A binder for this site on the Actinomycetota proteasome lid subunit RPN8/RPN11 faces mixed chemistry: nonpolar side chains that favor burial lie beside acidic groups that need water or a polar partner. The binder here is an antibody Fv, numbered sequentially along each chain. All structures and outcomes are computed predictions, with nothing measured experimentally.

Target: MLRLDRTAFDDICALAYREYPLEMCGLIAGPQGDDAARFYPCHNDARSAKVYTIAPLDFMRAEDDADDQGWEINGVVHSHTHSEPYPSPTDVAQAVDPGWHYVIVSLKREAPELRSYRIVDGTIEEEPIELA

Starting design: VH: QVQLVQSGAEVKKPGASVKVSCKGSGYKHKRFNIHWVRQAPGQRLEWIGEILKSEDKTRYNQKFKGRVTLTVDISASTAYMELSSLRSEDTAVYYCARNPFFMYFLDIWGQGTLVTVSS VL: DVVMTQSPLSLPVTPGEPASISCRSSQSLLDEDIVLFANWYLQKPGQSPQLLIYGISILFSGVPDRFSGSGSGTDFTLKISRVEAEDVGVYYCMQALIGRMTFGQGTKVEIK

Modelled complex:
């Protein structure tokens, strides 16, 4: 389960719409491993719907802020502008931390669709998102 | 500043094993894999494998399957590559390098360790 | 595995002149609309490789702006607008997106 703060949810959706037709990415963190208390927008250095590269400076800035809060980065968010909110084979290959939350927001339909996944040894499992 | 410092040069006989260390320091970013790459004299860079430093998970180039073992000592911030049943064609400079999560590149490289295999 | 093929393999240059290195991949796609990323490394004499360019065209921190990268599909190019003496060494293209990391043969750049 991912406990997603309503402000973080709103920020994710806003960035996905603002970056459309380009894909967004960013990081989440919170006081515990299943908490997404804050979303950190990051520049996506890639030009693909299924592959993203987080700009190194943005990752470092997110880590600095999380450290200042006493939090850990515990997940990654990216958008799919034209496909389902489901991990690609590349997303699975890059899912190197089984403790992380892999969040995908899809803009394929009229309303944004957020889903969160656990990816353990290449196995994808959807987990519920609980808005706080 | 992040640095990767490798153990010193080694001379080995065929059939022996070698274990190369790669110690990280100056960590800010904790989420990365360690990759191992070698370069035989006059040859291109050749990927050996990777280890997720925080999870001790490995992936190997099939060419080295059964002969290479990658490990990590998290408390010492040190990754290791052990290559067994050494042959003369294993003579190369062996590098460790850092691959940050969600970045498709190697940003920090160790200084390299020359392993010479000769009779 | 994706094979990366560089051209030329040897590039003698005069300081102050431009240089260009090509890299071609054996395949461009994963399952759908994936763009293959080419990265460029320089290995100066006696040194370990250092990252110059990632994501086809993005300069790594501290890399001079005389270096540039471009390309799409299977064809990628590294350019140096004006070669300096410190630019000598072996340049490698690399991909890490599809399967294991694979490097080109290298292009030796040297002062003629």

Each candidate is made from, and compared with, the best design so far, called the reference.

## Candidate 1

Relative to the reference, heavy-chain H29->N with L52->I makes the predicted interaction neither stronger nor weaker. In CDR-H1, N29 gives up histidine's contacts with target F59 and E63, while I52 in CDR-H2 still rests on target V96. A salt bridge forms elsewhere as another breaks. Neither mutation is kept.

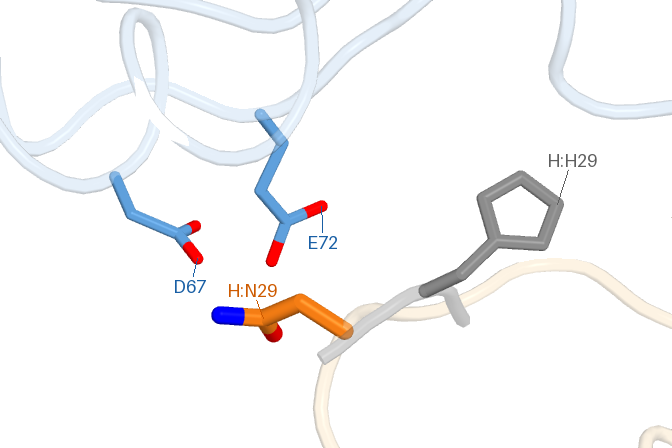
Heavy-chain H29->N near target D67 and E72, with the old binder overlaid on the new pose, old side chain gray, new orange and target residues blue. Dashes in these pictures mark polar contacts in a single prediction; the discussion ignores those that don't recur across predictions.

## Candidate 2

Heavy-chain E55->A is likely neutral for binding. This CDR-H2 position loses its contact with target P98, and heavy-chain K30 gains a salt bridge to target D67, possibly compensating. The reference stands.

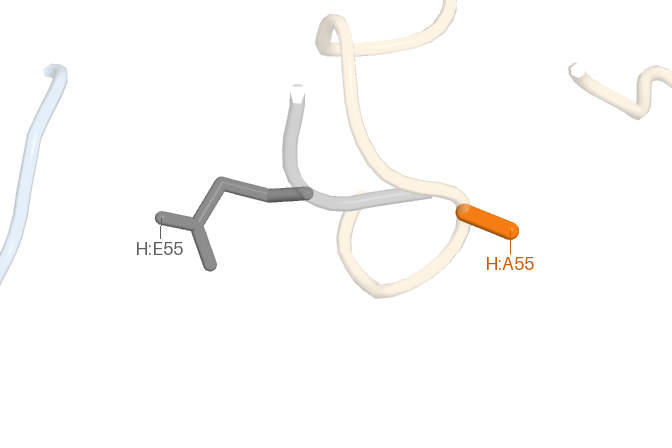
Heavy-chain E55->A, with the old binder overlaid on the new pose and no target residue near enough to draw.

## Candidate 3

In brief, the prediction for heavy-chain N33->V with light-chain L97->W is far better. Heavy-chain position 33 in CDR-H1 loses a glancing touch on target V96, and neither leucine nor tryptophan at the CDR-L3 position has a lasting contact in these models. Elsewhere, heavy-chain F101 gains target D97 and W100, and light-chain F37 reaches target T53. The mutated residues' own contacts do not explain the improvement. Both mutations carry forward.

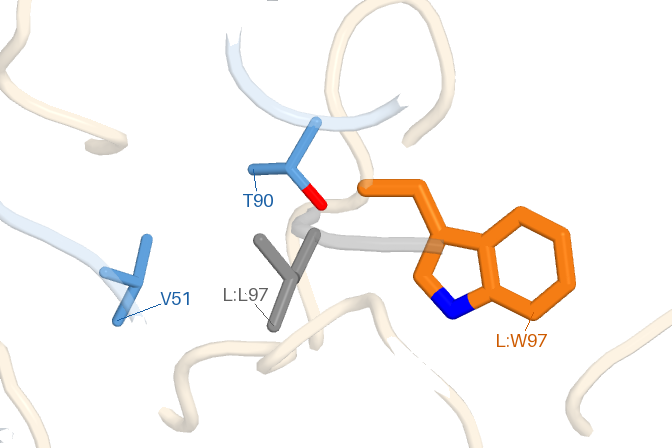
Light-chain L97->W with target V51 and T90.

## Candidate 4

At a glance, heavy-chain R31->H with M103->S seems to help predicted binding. In CDR-H1, H31 keeps arginine's packing against target F59, E63, I73 and W100, trading salt bridges for hydrogen bonding to E63, while heavy-chain K30 takes over the pairing with target E72. In CDR-H3, S103 exchanges methionine's contacts with target P56 and F59 for a hydrogen bond to the target I54 backbone, a job suited to a short hydroxyl side chain. Either mutation could be responsible, and both join the reference.

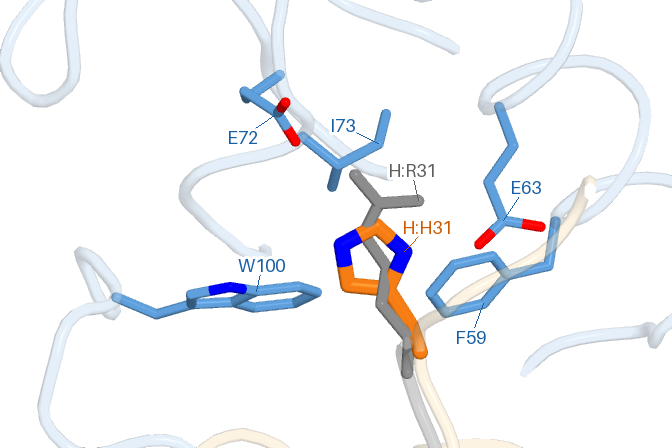
Heavy-chain R31->H among target F59, E63, E72, I73 and W100.

## Candidate 5

If heavy-chain H29->L with S103->L is tested, it should come out far behind the reference. L29 loses target M60 and E63, and L103 lies against target T53 and I54 without serine's hydrogen bond. The pose shifts, plausibly because leucine side chains cannot replace the polar links at either position. Both are discarded.

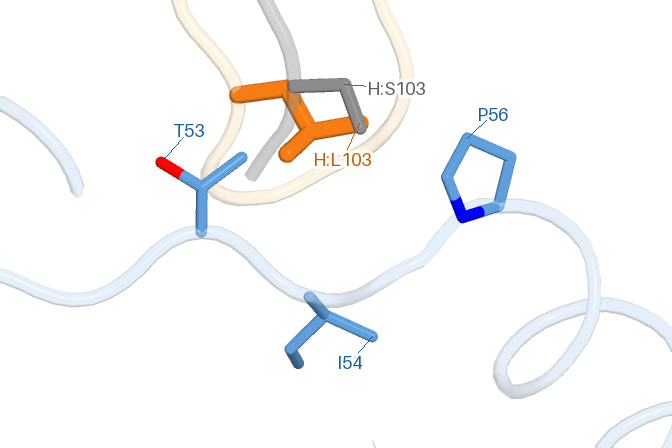
Heavy-chain S103->L beside target T53, I54 and P56.

## Candidate 6

The heavy-chain F102->G variant loses much of its predicted affinity. This CDR-H3 phenylalanine nestles among target Y52, I54, F59, V76, Q94 and W100. Glycine retains the backbone hydrogen bond with I54 but leaves this largely nonpolar pocket empty, suggesting that burying the ring is what matters. F102 stays.

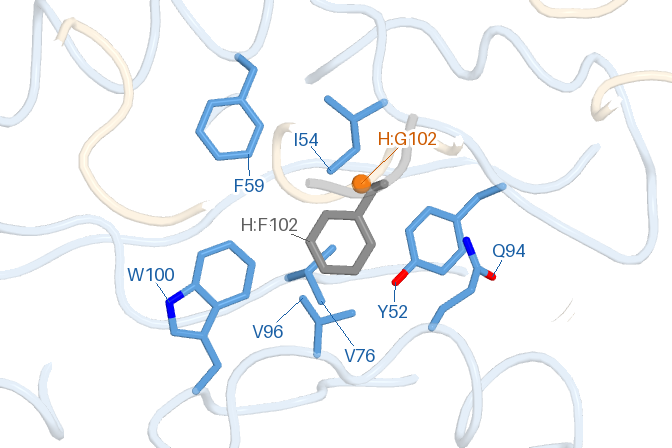
Heavy-chain F102->G amid target Y52, I54, F59, V76 and W100.

## Candidate 7

Relative to the reference, heavy-chain H29->S makes the modelled interaction stronger. Serine preserves the hydrogen bond to target E63 while shedding histidine's packing against M60 and E63. A hydroxyl suits a carboxylate partner, though no new contact accounts for the gain. This becomes the reference.

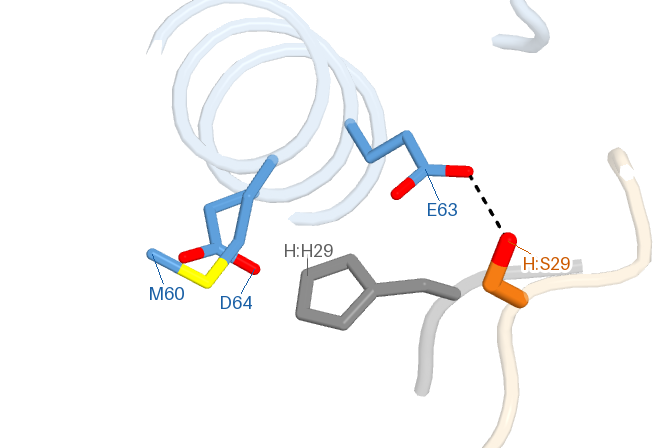
Heavy-chain H29->S near target M60, E63 and D64.

## Candidate 8

Heavy-chain L52->T with P100->Q is likely neutral for binding. T52 still meets target V96, and Q100 in CDR-H3 reaches target F59, where proline has no regular partner. Light-chain Y54 meanwhile loses contacts with target D45 and P56. Neither mutation is retained.

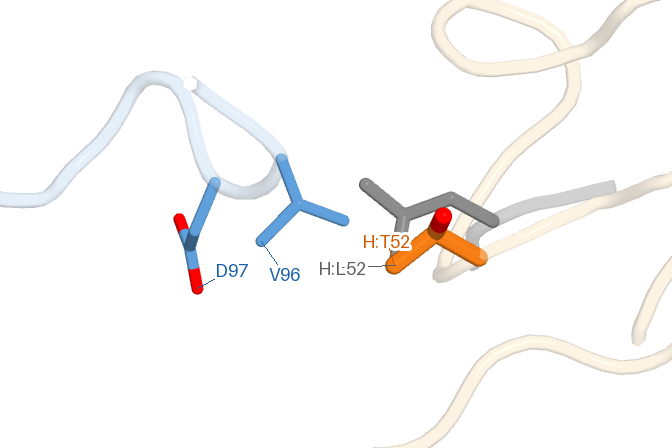
Heavy-chain L52->T beside target V96 and D97.

## Candidate 9

Summed up, heavy-chain F102->G, now alongside S29, is predicted to be far worse. Glycine only grazes the pocket that the ring fills, and heavy-chain positions 102 and 103 both lose their hydrogen bonds to target I54. The ring may therefore also help seat the loop. The reference is unchanged.

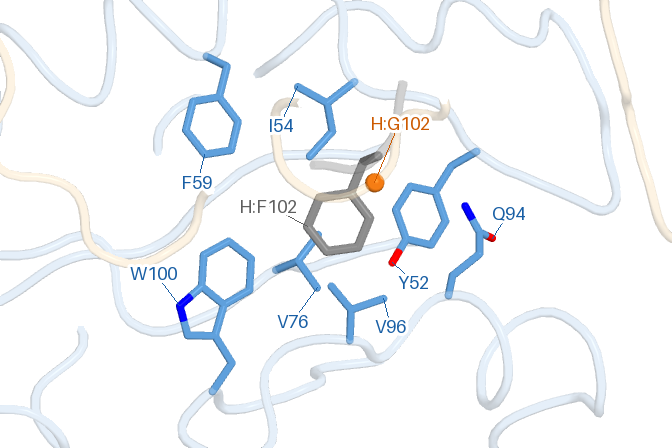
Heavy-chain F102->G with target Y52, I54, V76, V96 and W100.

## Candidate 10

On a quick reading, light-chain I34->G with L36->N seems to hurt predicted binding badly. In CDR-L1, I34 only brushes target S48, and L36 and both replacements lack stable contacts, so direct interactions explain little. An altered loop shape might account for losses elsewhere, including light-chain W97 against target Q94 and the heavy-chain S103 hydrogen bond. Both mutations are dropped.

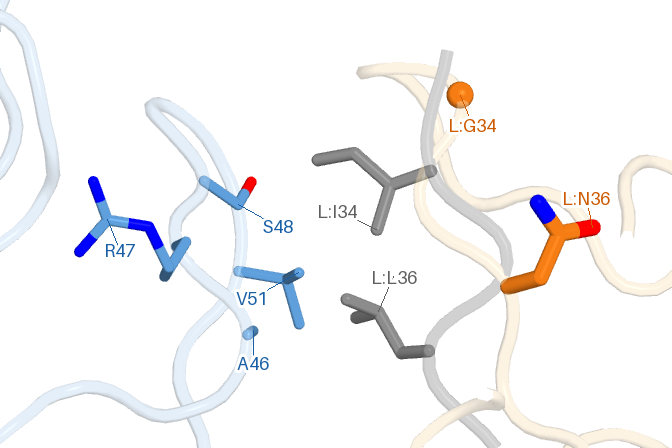
Light-chain I34->G and L36->N near target A46, R47, S48 and V51.

## Candidate 11

Heavy-chain F102->W with Y104->V should, if tested, fall far behind the reference. Tryptophan occupies the pocket and reaches target A95 and Y102, but loses the backbone hydrogen bond with target I54. V104 forfeits tyrosine's packing against target T53 and hydrogen bond to Q94. The bulkier ring may displace the loop, although its effect cannot be separated from losing the tyrosine. Neither is kept.

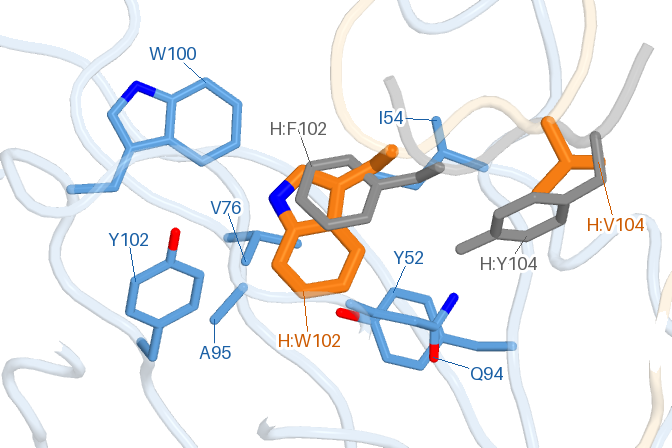
Heavy-chain F102->W and Y104->V with target Y52, I54, Q94, A95 and Y102.

## Candidate 12

The variant with heavy-chain F102->G and Y104->L is expected to lose affinity sharply. G102 abandons the pocket contacts and hydrogen bonds to target Q94 through its backbone. L104 leans on target A93 and Q94 without tyrosine's hydrogen bond, and the binder shifts position. Glycine alone is already very costly, so leucine's share is unclear. The reference holds.

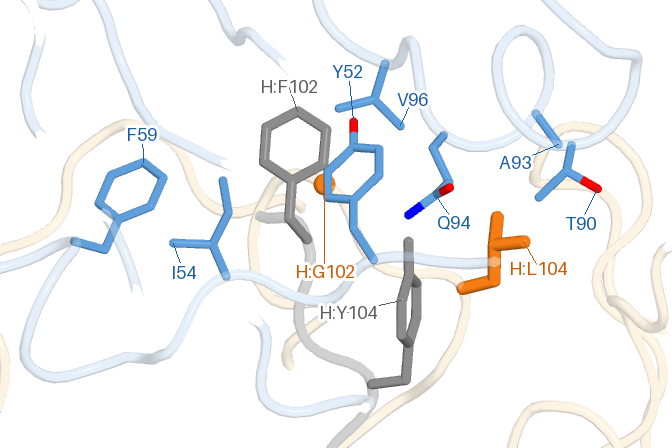
Heavy-chain F102->G and Y104->L with target Y52, I54, A93 and Q94.

## Candidate 13

Relative to the reference, light-chain L30->P with I98->V makes the computed interaction weaker. P30 in CDR-L1 loses target V51, while the shorter V98 in CDR-L3 keeps target A93 but not Q94. Light-chain W97 also parts from target T90 and Q94. Thinner light-chain packing is the probable cause, and the pair is set aside.

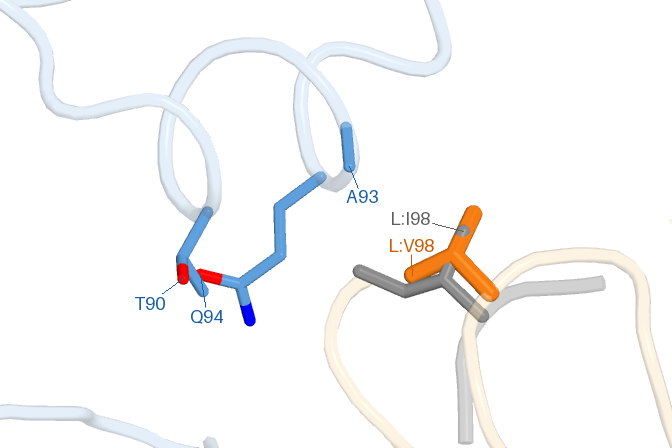
Light-chain I98->V beside target T90, A93 and Q94.

## Candidate 14

Heavy-chain P100->Q alone is likely neutral for binding. Glutamine again adds a contact with target F59 that proline lacks, this time with no losses elsewhere. A polar amide may simply gain little against an aromatic ring. P100 remains.

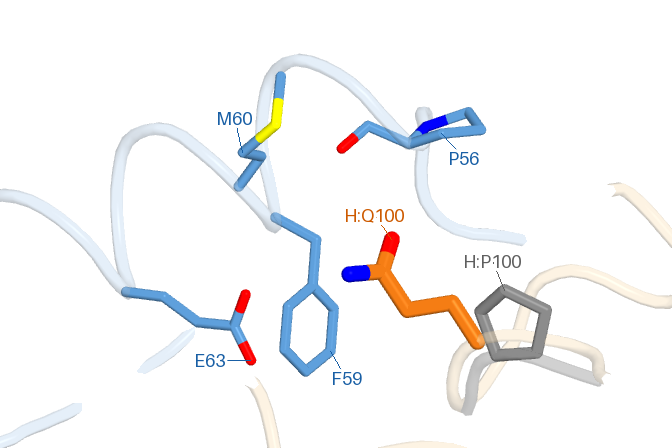
Heavy-chain P100->Q near target P56, F59, M60 and E63.

## Candidate 15

In a word, the forecast for heavy-chain S29->Y with F101->Y is neutral. Y29 swaps the hydrogen bond to target E63 for packing against M60 and E63. In CDR-H3, Y101 keeps the ring contacts with target F59, V96 and W100 and adds a hydrogen bond to D97. The effects may cancel or both be small, and the reference stays.

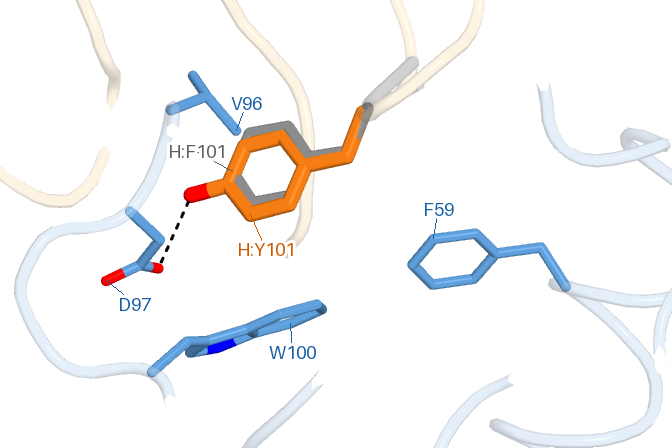
Heavy-chain F101->Y among target F59, V96, D97 and W100.

## Candidate 16

At first pass, heavy-chain K57->F with F102->V seems to hurt modelled binding severely. F57 in CDR-H2 gains a contact with target P98 that lysine lacks. V102 touches target I54, F59 and W100, but loses Y52, V76, V96 and the backbone hydrogen bond. Valine is probably too short for the pocket, consistent with the glycine results, though F57 may contribute. Both are discarded.

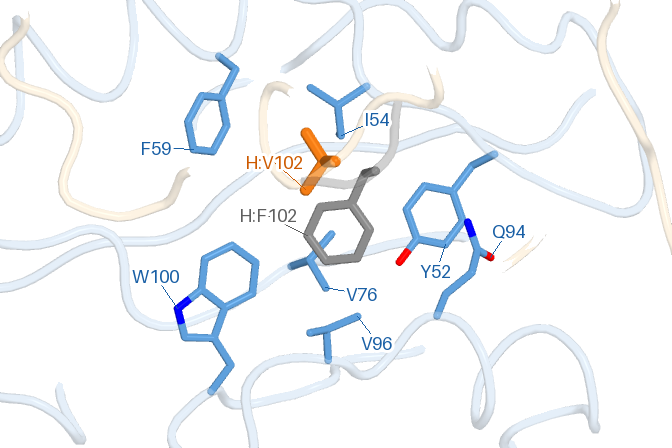
Heavy-chain F102->V amid target Y52, I54, F59, V76 and W100.

## Candidate 17

If heavy-chain L52->N with light-chain W97->L is tested, it should trail the reference. N52 replaces packing against target V96 with a hydrogen bond to its backbone. In the reference, light-chain W97 covers target V51, T90 and Q94, all of which leucine loses, and the heavy-chain S103 hydrogen bond also goes. Removing the broad indole plausibly matters, but neither mutation is isolated, and neither is kept.

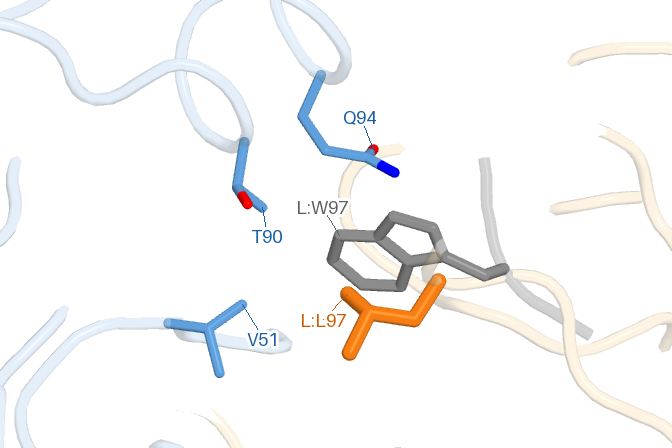
Light-chain W97->L with target V51, T90 and Q94.

## The resulting design

Candidate 7 is the overall best, predicted to bind far better than the start. It carries heavy-chain H29->S, R31->H, N33->V and M103->S, plus light-chain L97->W.

Final design: VH: QVQLVQSGAEVKKPGASVKVSCKGSGYKSKHFVIHWVRQAPGQRLEWIGEILKSEDKTRYNQKFKGRVTLTVDISASTAYMELSSLRSEDTAVYYCARNPFFSYFLDIWGQGTLVTVSS VL: DVVMTQSPLSLPVTPGEPASISCRSSQSLLDEDIVLFANWYLQKPGQSPQLLIYGISILFSGVPDRFSGSGSGTDFTLKISRVEAEDVGVYYCMQAWIGRMTFGQGTKVEIK

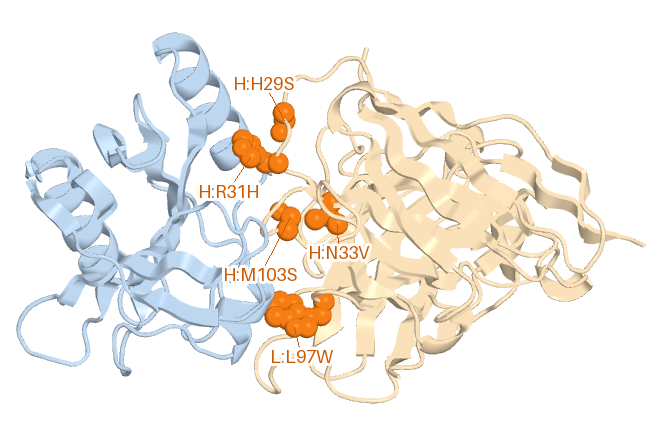
The final complex, with the target pale blue, the binder pale orange and side chains that differ from the start as orange spheres.

## What the target wants

Above all, the predictions favor phenylalanine at heavy-chain 102, its ring among target Y52, I54, V76, V96 and W100 and its backbone paired with I54. Around it, the favored heavy chain has an aromatic residue at 101, a serine at 103 bonding to the target I54 backbone, and a tyrosine at 104 reaching target Q94. Polar heavy-chain residues meet the acidic patch: S29 and H31 hydrogen bond to target E63, while K28, K30 and K53 pair with target D67, E72 and D97. Bulky nonpolar light-chain L30, W97 and I98 cover target V51, T90, A93 and Q94.

The models argue against shrinking heavy-chain F102. Less certainly, because the evidence comes from paired mutations, they disfavor tryptophan there, leucines at heavy-chain 29 and 103, trimming the light-chain packing residues, and replacing light-chain I34 and L36 with glycine and asparagine. Heavy-chain 52 tolerates isoleucine or threonine, 55 alanine and 100 glutamine, but none brings a predicted gain.